Engineer: The target is RNA 2',3'-cyclic phosphodiesterase from Vibrio: MRLFFALTFDASAKAKIRQAQEILAQKRSSGRKTRASNFHITLAFIGEATHEEMNKLVRILQQVITRCEYVVVDHYGSFRQSSGQLAWLGISENPELGRLQNELRHKLTKNGFITESHKYLPHITIARHVDRHVRLDQLPIISLHLPINSIALMESKFVGGKLVYHVIDELLC

The starting nanobody, numbered sequentially along its chain, is: QVQLQESGGGLVQPGGSLRLSCAASGSLDGFILYGWYRQPPGKQREWVATIRNSGFTRYADSVKGRFAISRDNAKNTVYLQMNDLKPEDTAVYYCNAENEEDSSWGQGTQVTVSS

Modelled complex:
Amino acid sequence: MRLFFALTFDASAKAKIRQAQEILAQKRSSGRKTRASNFHITLAFIGEATHEEMNKLVRILQQVITRCEYVVVDHYGSFRQSSGQLAWLGISENPELGRLQNELRHKLTKNGFITESHKYLPHITIARHVDRHVRLDQLPIISLHLPINSIALMESKFVGGKLVYHVIDELLC
Amino acid sequence: QVQLQESGGGLVQPGGSLRLSCAASGSLDGFILYGWYRQPPGKQREWVATIRNSGFTRYADSVKGRFAISRDNAKNTVYLQMNDLKPEDTAVYYCNAENEEDSSWGQGTQVTVSS
């Protein structure tokens, strides 16, 4: 099962994210939109895991103390890929998010799931396969206050050819 | 972007050994998980072995004690040492690397175990 840790959003926050996504979607060659049900901020990627590993990850989640109450989206950005661009919403500097991510990564490192990393770029993916000539830095300035719904362990899988994220376990905020 | 190229496949007798290599063209920075998968004739692709960027390894029950996954950061290469090969190990073997945003696959290399 393919696993990751994420911050999740409620329907109200997802509606705000969808509005920002629509600004990009009005551009020609703006790719394939991320489904609103899939909006999240990844905290740590685990990848393919056994059921025993998943059980250990659930226990790690239950030990997380730090909370992040909200984030502010303040820009668009992208990662370049062979199939075009992956477009995302960028998160303004947030010390609570940084502490949360560091706590989780430290616990995961101690348990042999990942190595430590010096770089974390929090973001919300909004579209894939955006034409490489679309300029994300030329989109309108945005400022979105997004309350966090939960810290979750998520399963990523395809159901009927559709990418679906299932909550394995979560800590409500 | 990372591209993966497998090598080291071939024809081997039962009880023999092969070492598969998976060379990465580009940085593996940010990748968390490296693995080997195989697709036997007429079957679905199945997991074989995984190594995390921490060095922690896992194996499918069918290959435990016979196969060993390893990684050489200096060479940007992932290996699968396959010992005591059996006819049921016959498959196309695929290398995989995963990060948050993507899962990269090699083209596959054929392993055939027959007398």
């Amino acid at each position: 099962m393919r696993l990751f840790f994420a911050l999740t959003f409620d329907a109200s926050a997802k509606a705000k994210i969808r509005q920002a996504q629509e600004i990009l979607a009005q551009k020609r060659s703006s790719g394939r939109k991320t489904r609103a049900s899939n909006f999240h901020i990844t905290l740590a990627f685990i990848g393919e895991a056994t059921h025993e590993e998943m059980n250990k990850l659930v226990r790690i989640l239950q030990q997380v103390i730090t909370r992040c109450e909200y984030v502010v989206v303040d820009h668009y950005g992208s990662f370049r890929q062979s199939s075009g661009q992956l477009a995302w919403l960028g998160i303004s500097e947030n010390p609570e998010l940084g502490r949360l991510q560091n706590e989780l990564r430290h616990k995961l490192t101690k348990n042999g799931f990942i190595t430590e990393s010096h770089k974390y770029l929090p973001h919300i993916t909004i579209a894939r396969h955006v034409d490489r000539h679309v300029r994300l830095d030329q989109l309108p300035i945005i400022s979105l206050h997004l309350p966090i719904n939960s810290i979750a362990l998520m399963e990523s899988k395809f159901v009927g050819g559709k990418l679906v994220y299932h909550v394995i376990d979560e800590l409500l905020c | 972007q990372v591209q993966l190229q497998e090598s080291g496949g071939g024809l081997v007798q039962p009880g023999g050994s092969l070492r598969l290599s998976c060379a990465a063209s580009g940085s593996l920075d940010g990748f968390i998980l490296y693995g080997w998968y195989r697709q036997p004739p007429g079957k679905q692709r199945e997991w074989v072995a995984t190594i995390r960027n921490s060095g922690f390894t896992r194996y499918a029950d069918s290959v435990k004690g016979r196969f060993a996954i390893s990684r050489d950061n200096a060479k940007n290469t992932v290996y699968l040492q396959m010992n005591d090969l059996k006819p049921e190990d016959t498959a196309v073997y695929y290398c995989n690397a995963e990060n948050e945003e993507d899962s990269s696959w090699g083209q596959g290399t054929q392993v055939t175990v027959s007398s």

Analyst: Every structure and outcome here is predicted, with no binding measurements involved.

Engineer: The first design combines Asn53Thr and Arg58Asn in CDR2 with Glu100Ser in CDR3. On the target, Asn53 hydrogen-bonds to Thr115, Arg58 forms a salt bridge with Glu53, and Glu100 rests against Thr42 and Phe45. Is this harmful or helpful?

Analyst: Harmful, by prediction. Thr53 only grazes Thr115, Ser100 loses Thr42, and Asn58 meets target Thr50 but trades the salt bridge for a hydrogen bond. Any of these losses could matter.

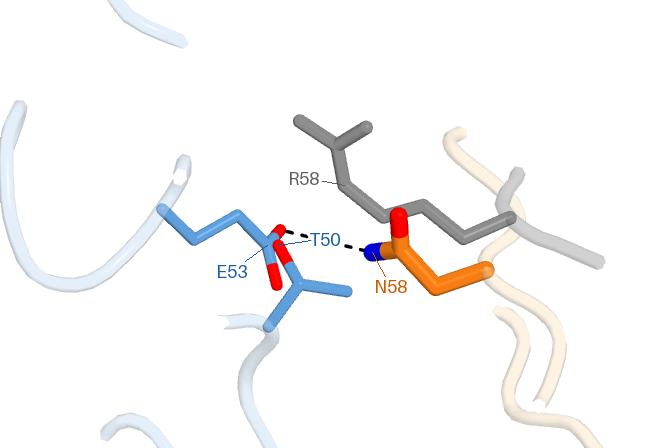
Arg58Asn near target Thr50 and Glu53, with the old side chain gray, the new orange and target residues blue. Dashes in these pictures mark polar contacts in a single prediction; the discussion ignores those that don't recur across predictions.

Engineer: Do Asn53Trp, Arg58His and Asp102Gln enhance affinity? CDR3's Asp102 only brushes target Gln81.

Analyst: No, predicted affinity is diminished. No reliable pose emerges, so the cause is unclear.

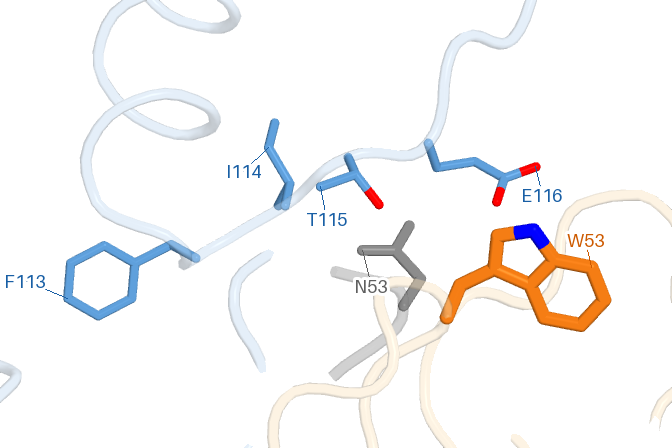
Asn53Trp beside target residues Phe113 through Glu116.

Engineer: Would Leu33Tyr, Ser54Met and Glu101Ile tighten or loosen the grip? CDR1's Leu33 lies against target Gly47 and Glu48, and Ser54 bonds to Gly112's backbone. Glu101 contacts target Phe79 and Leu86, hydrogen-bonds to His123 and pairs with Arg128.

Analyst: Loosen it greatly, the predictions say, with no dependable placement. Isoleucine cannot make Glu101's polar side-chain contacts, which may contribute.

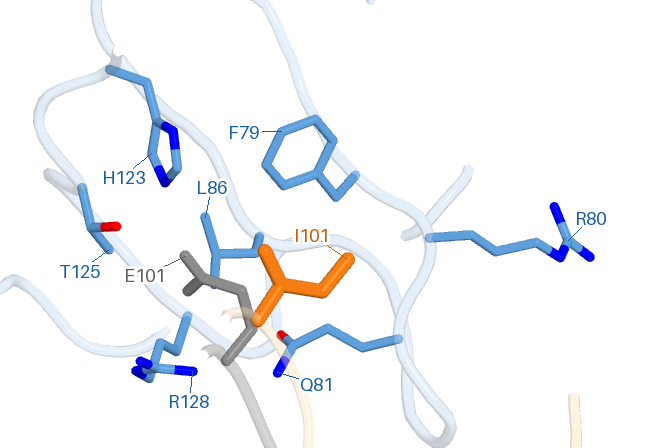
Glu101Ile among target Phe79, Leu86, His123 and Arg128.

Engineer: Up, down or flat: how does Glu101His alone affect binding?

Analyst: Up, as modelled. The salt bridge goes, but His101 keeps the packing, the His123 hydrogen bond and a backbone bond to target Arg128. A polar ring probably suits this partly aromatic pocket. This becomes the parent sequence.

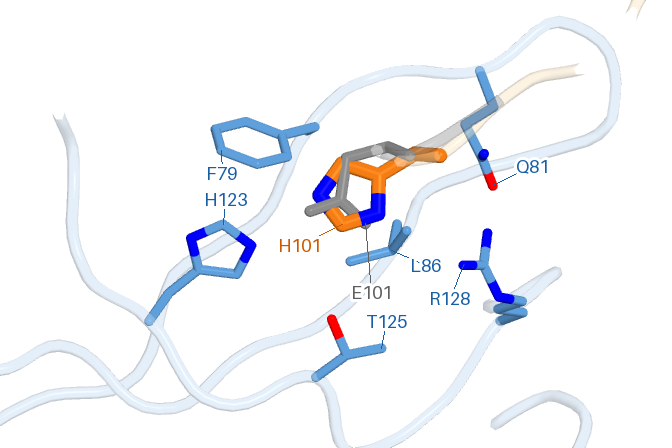
Glu101His among target Phe79, Leu86, His123 and Arg128.

Engineer: CDR3's Asn99 hardly reaches target Arg2 and Phe45. Is Asn99Ser going to bind worse?

Analyst: No, better by prediction, so it stays. Ser99's backbone hydrogen-bonds to Arg2, although Asp102 loses a bond to target Gln81. The smaller side chain may let the loop settle closer.

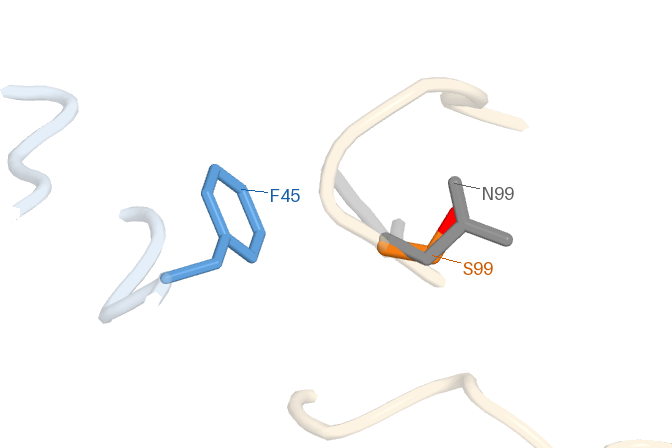
Asn99Ser near target Phe45.

Engineer: Are Arg52Tyr, Asn53Tyr and Ser99Val harmful or helpful together? CDR2's Arg52 bonds to the target backbone at Ile46 and Glu48, pairs with Glu53 and touches Phe113. Asn53 holds Thr115, and Ser99 holds Arg2.

Analyst: Very harmful, as computed. The pose is too uncertain to blame any one mutation.

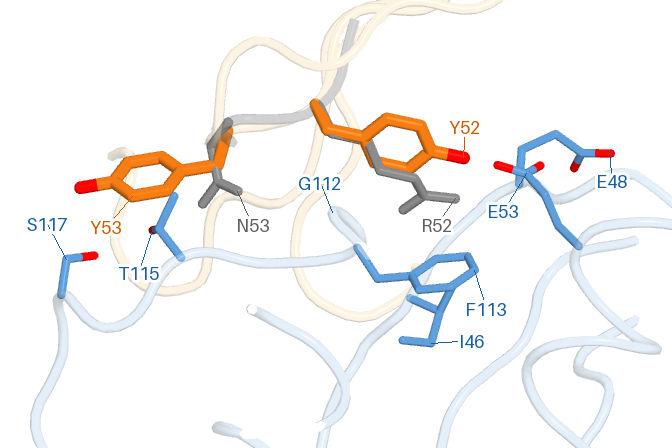
Arg52Tyr and Asn53Tyr laid onto the earlier pose, near target Ile46, Glu48, Glu53 and Thr115.

Engineer: Glu100 now hydrogen-bonds to target Thr42 and lies against Phe45. Does Glu100Met enhance affinity?

Analyst: No, predicted affinity falls sharply. Methionine touches both residues but loses the hydrogen bond, suggesting that packing alone is insufficient here.

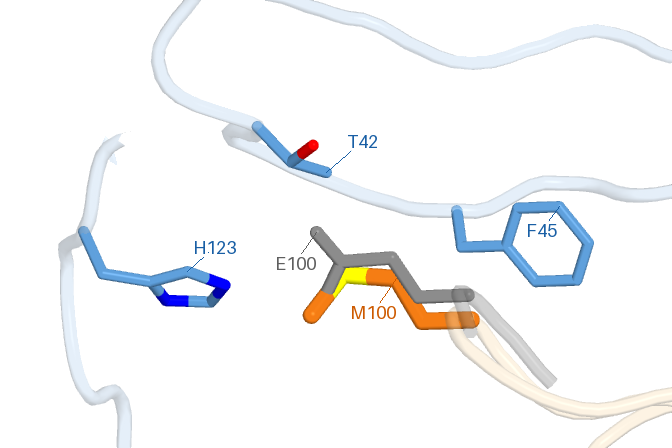
Glu100Met near target Thr42, Phe45 and His123.

Engineer: Would Asp29Thr, Phe56Asn and His101Val tighten or loosen the grip? CDR1's Asp29 has no lasting contact, CDR2's Phe56 skims target Glu53 and Gly112, and His101 sits in its pocket.

Analyst: They are expected to loosen it greatly, and no credible pose appears. Valine cannot replace the side-chain bond to target His123, a plausible but unisolated cause.

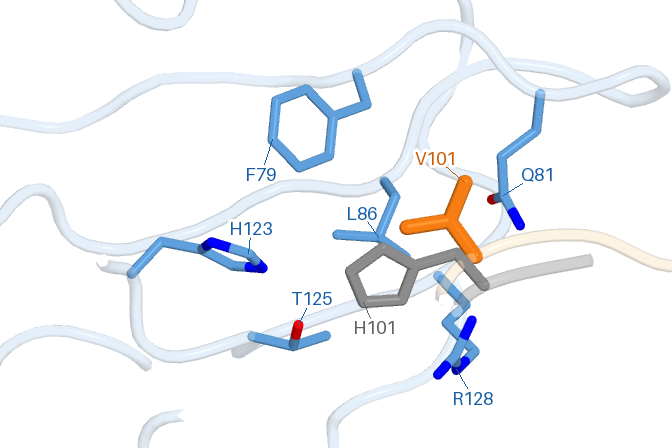
His101Val among target Phe79, Leu86, His123 and Arg128.

Engineer: Up, down or flat for Leu33Ile, Phe56Leu and Glu98Asp? Leu33 still meets target Gly47 and Glu48, Phe56 makes glancing contacts, and CDR3's Glu98 pairs with target Arg2.

Analyst: Up, by prediction, and all three carry forward. The pose shifts: Ile33 and Asp98 meet target Phe45, Leu56 meets Ile114, and the Arg2 salt bridge survives. Framework Tyr37 and Trp47 engage target Glu48, while Arg52 gives up Glu48 and Glu53 and bonds to Phe45's backbone. The gain may come from this whole reseating.

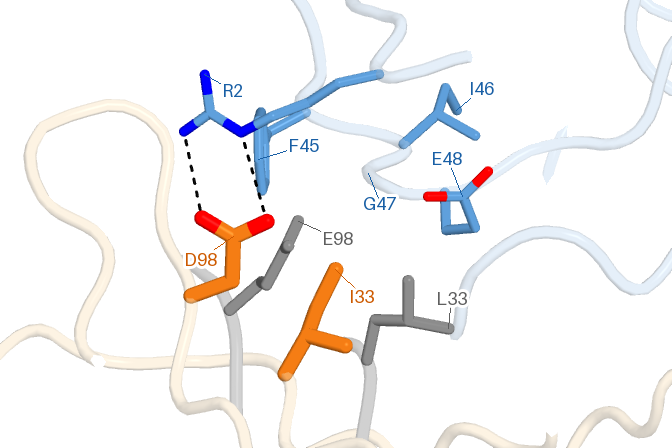
Leu33Ile and Glu98Asp near target Arg2, Phe45, Gly47 and Glu48.

Engineer: CDR1's Ile32 rests on target Phe45. Is Ile32Phe going to bind worse?

Analyst: Yes, worse in the prediction. Phe32 loses Phe45 and only grazes target Glu116, so the ring apparently fits poorly in these surroundings.

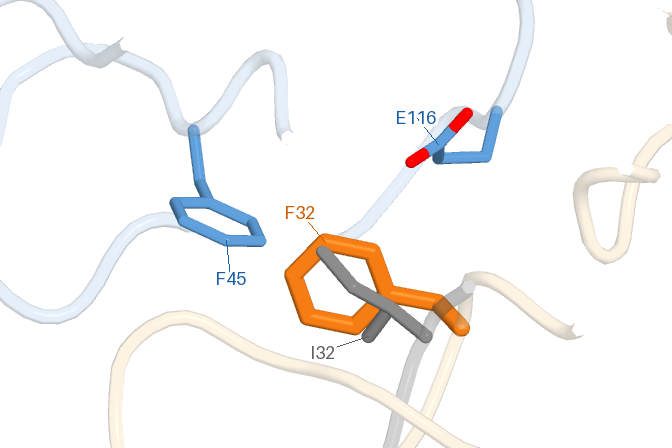
Ile32Phe near target Phe45 and Glu116.

Engineer: Is Ile32Phe with Ile33Gln and Arg52Tyr harmful or helpful? Both isoleucines touch target Phe45, while Arg52 touches Ile114 and bonds to the Phe45 and Ile46 backbone.

Analyst: Helpful, as modelled, giving a new parent sequence. Phe32 now spans target Phe45, Ile114, Thr115 and Glu116. Gln33 meets Gly47 and bonds to Glu48's backbone, and Tyr52 keeps Ile114. Glu100 bonds to Thr42, though near the like-charged Glu116. Since Phe32 alone fares worse, its fit probably depends on one or both companions.

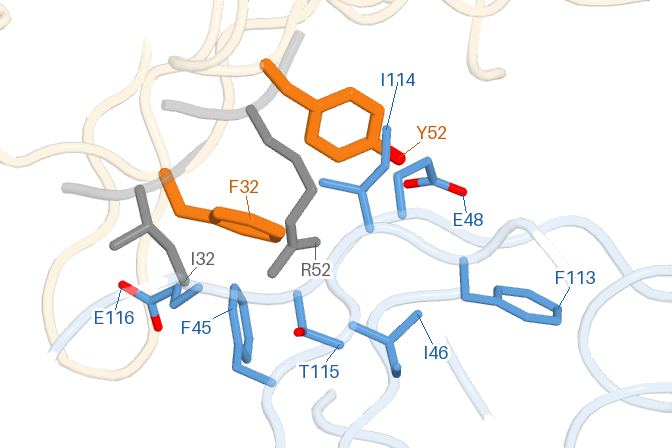
Ile32Phe and Arg52Tyr near target Phe45, Ile114, Thr115 and Glu116.

Engineer: Do Tyr52Leu, Glu100Leu and His101Val enhance affinity? Those residues currently engage target Ile114, Thr42 and His123, respectively.

Analyst: No, computed affinity is greatly diminished, and the pose is unresolved. Removing both CDR3 side chains' hydrogen bonding likely outweighs any relief of charge repulsion.

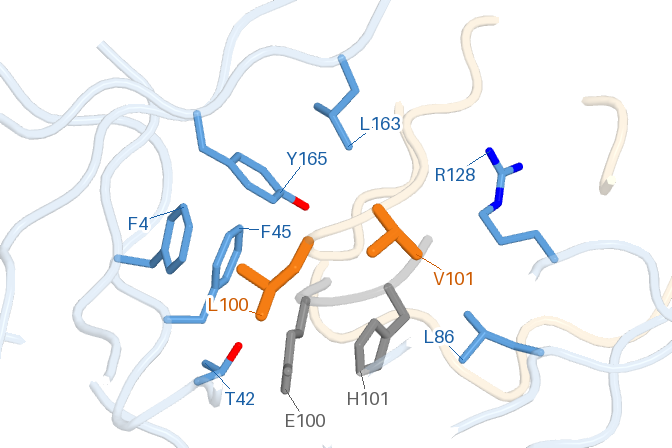
Glu100Leu and His101Val near target Thr42, Phe45, Leu86 and Arg128.

Engineer: Asn53 no longer has a steady contact. Would Asn53Tyr tighten or loosen the grip?

Analyst: Tighten it, by prediction, so it joins the parent sequence. Tyr53 lies along target Ile114, Thr115 and Ser117, hydrogen-bonding to the backbone of the last two. His101 also regains its backbone bond to Arg128. Tyrosine's reach and hydroxyl seem to suit this loop, a benefit unseen in the earlier combination and pose.

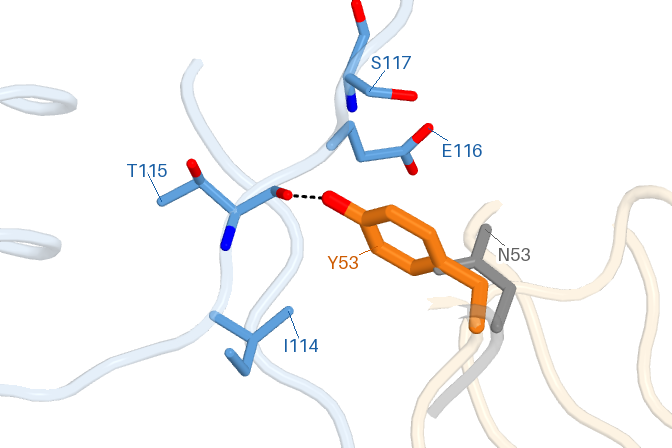
Asn53Tyr beside target residues Ile114 through Ser117.

Engineer: With Tyr53 on that loop, is binding up, down or flat for Tyr53Leu?

Analyst: Down, as computed. Leu53 keeps no stable contact, probably because it is shorter and lacks a polar tip.

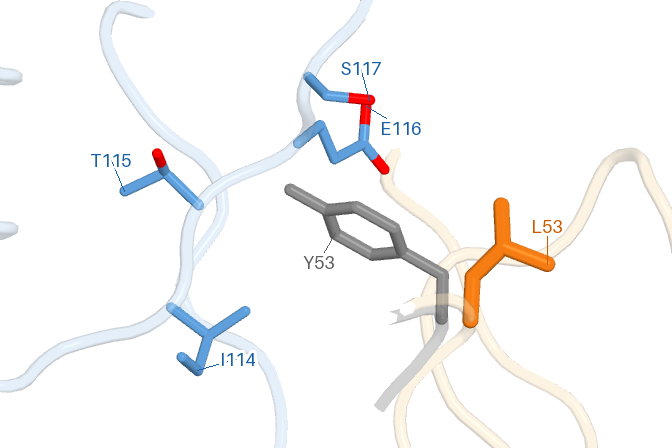
Tyr53Leu beside target residues Ile114 through Ser117.

Engineer: Is a design with Phe32Tyr, Tyr53Leu and Ser54Arg going to bind worse? Phe32 and Tyr53 both cover that target loop, while Ser54 just brushes Ile114.

Analyst: Yes, much worse by prediction. Arg54 reaches target Thr115 and Ser117, but Tyr32 retains only Phe45, Leu53 is disengaged, and Gln33 loses Gly47 and Glu48. The drop exceeds that of Tyr53Leu alone, so the added mutations likely cost something too.

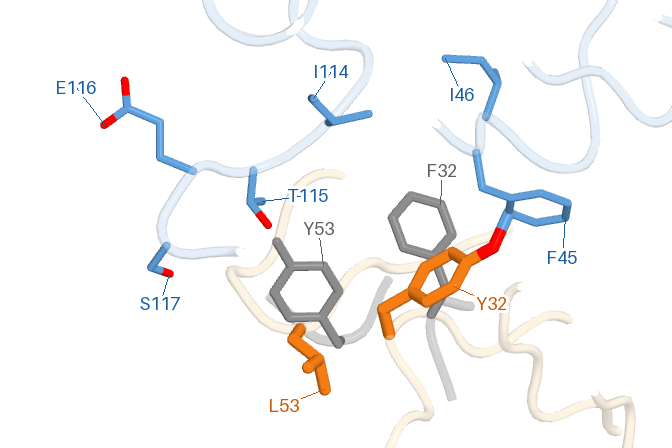
Phe32Tyr and Tyr53Leu near target Phe45 and residues Ile114 through Ser117.

Engineer: The binder's Thr50, in CDR2, scarcely touches target Glu48. Is Thr50Ser harmful or helpful?

Analyst: Very harmful, the predictions say. Ser50's own contact is equally faint, so it explains little. Despite gains elsewhere, Phe32 loses target Ile114, Thr115 and Glu116, suggesting that threonine's methyl helps position the binder's loops.

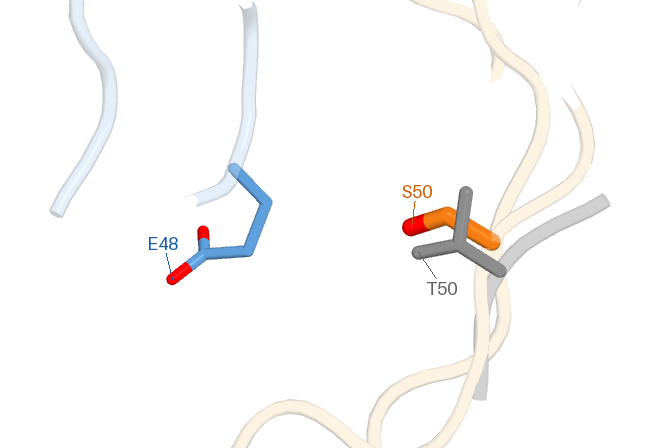
Thr50Ser near target Glu48.

Engineer: Which design is best overall?

Analyst: The one carrying Ile32Phe, Leu33Gln, Arg52Tyr, Asn53Tyr, Phe56Leu, Glu98Asp, Asn99Ser and Glu101His. It is predicted to bind far better than the start, with a confidently modelled interface: QVQLQESGGGLVQPGGSLRLSCAASGSLDGFFQYGWYRQPPGKQREWVATIYYSGLTRYADSVKGRFAISRDNAKNTVYLQMNDLKPEDTAVYYCNADSEHDSSWGQGTQVTVSS

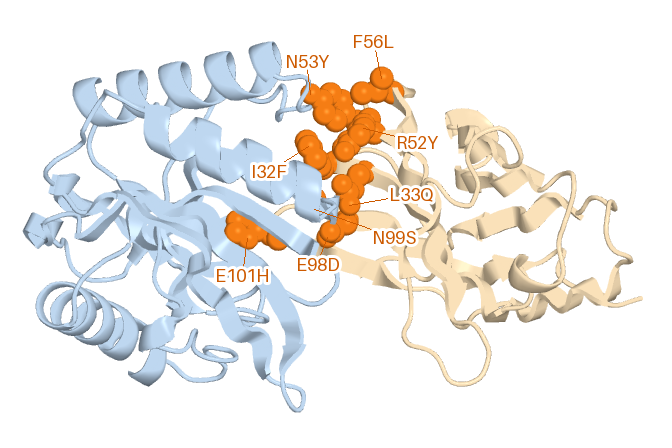
The final complex, with the target pale blue, the binder pale orange and side chains that differ from the start as orange spheres.

Engineer: What does this target want from a binder?

Analyst: The predictions favor aromatic and hydrophobic cover on the target loop from Ile114 to Ser117, supplied by Phe32, Tyr52, Tyr53 and Leu56, with Phe32 also reaching Phe45. Gln33, Tyr37, Trp47 and Arg58 surround target Glu48, and Arg58 pairs with Glu53. In CDR3, they favor an acid at 98 and small serine at 99 for target Arg2, glutamate at 100 for Thr42, and histidine at 101 for the pocket of Phe79, Leu86, His123 and Arg128.

They argue against purely hydrophobic side chains at binder positions 100 and 101, leucine at 53, trimming Thr50 to serine, and introducing Phe32 without its accompanying mutations.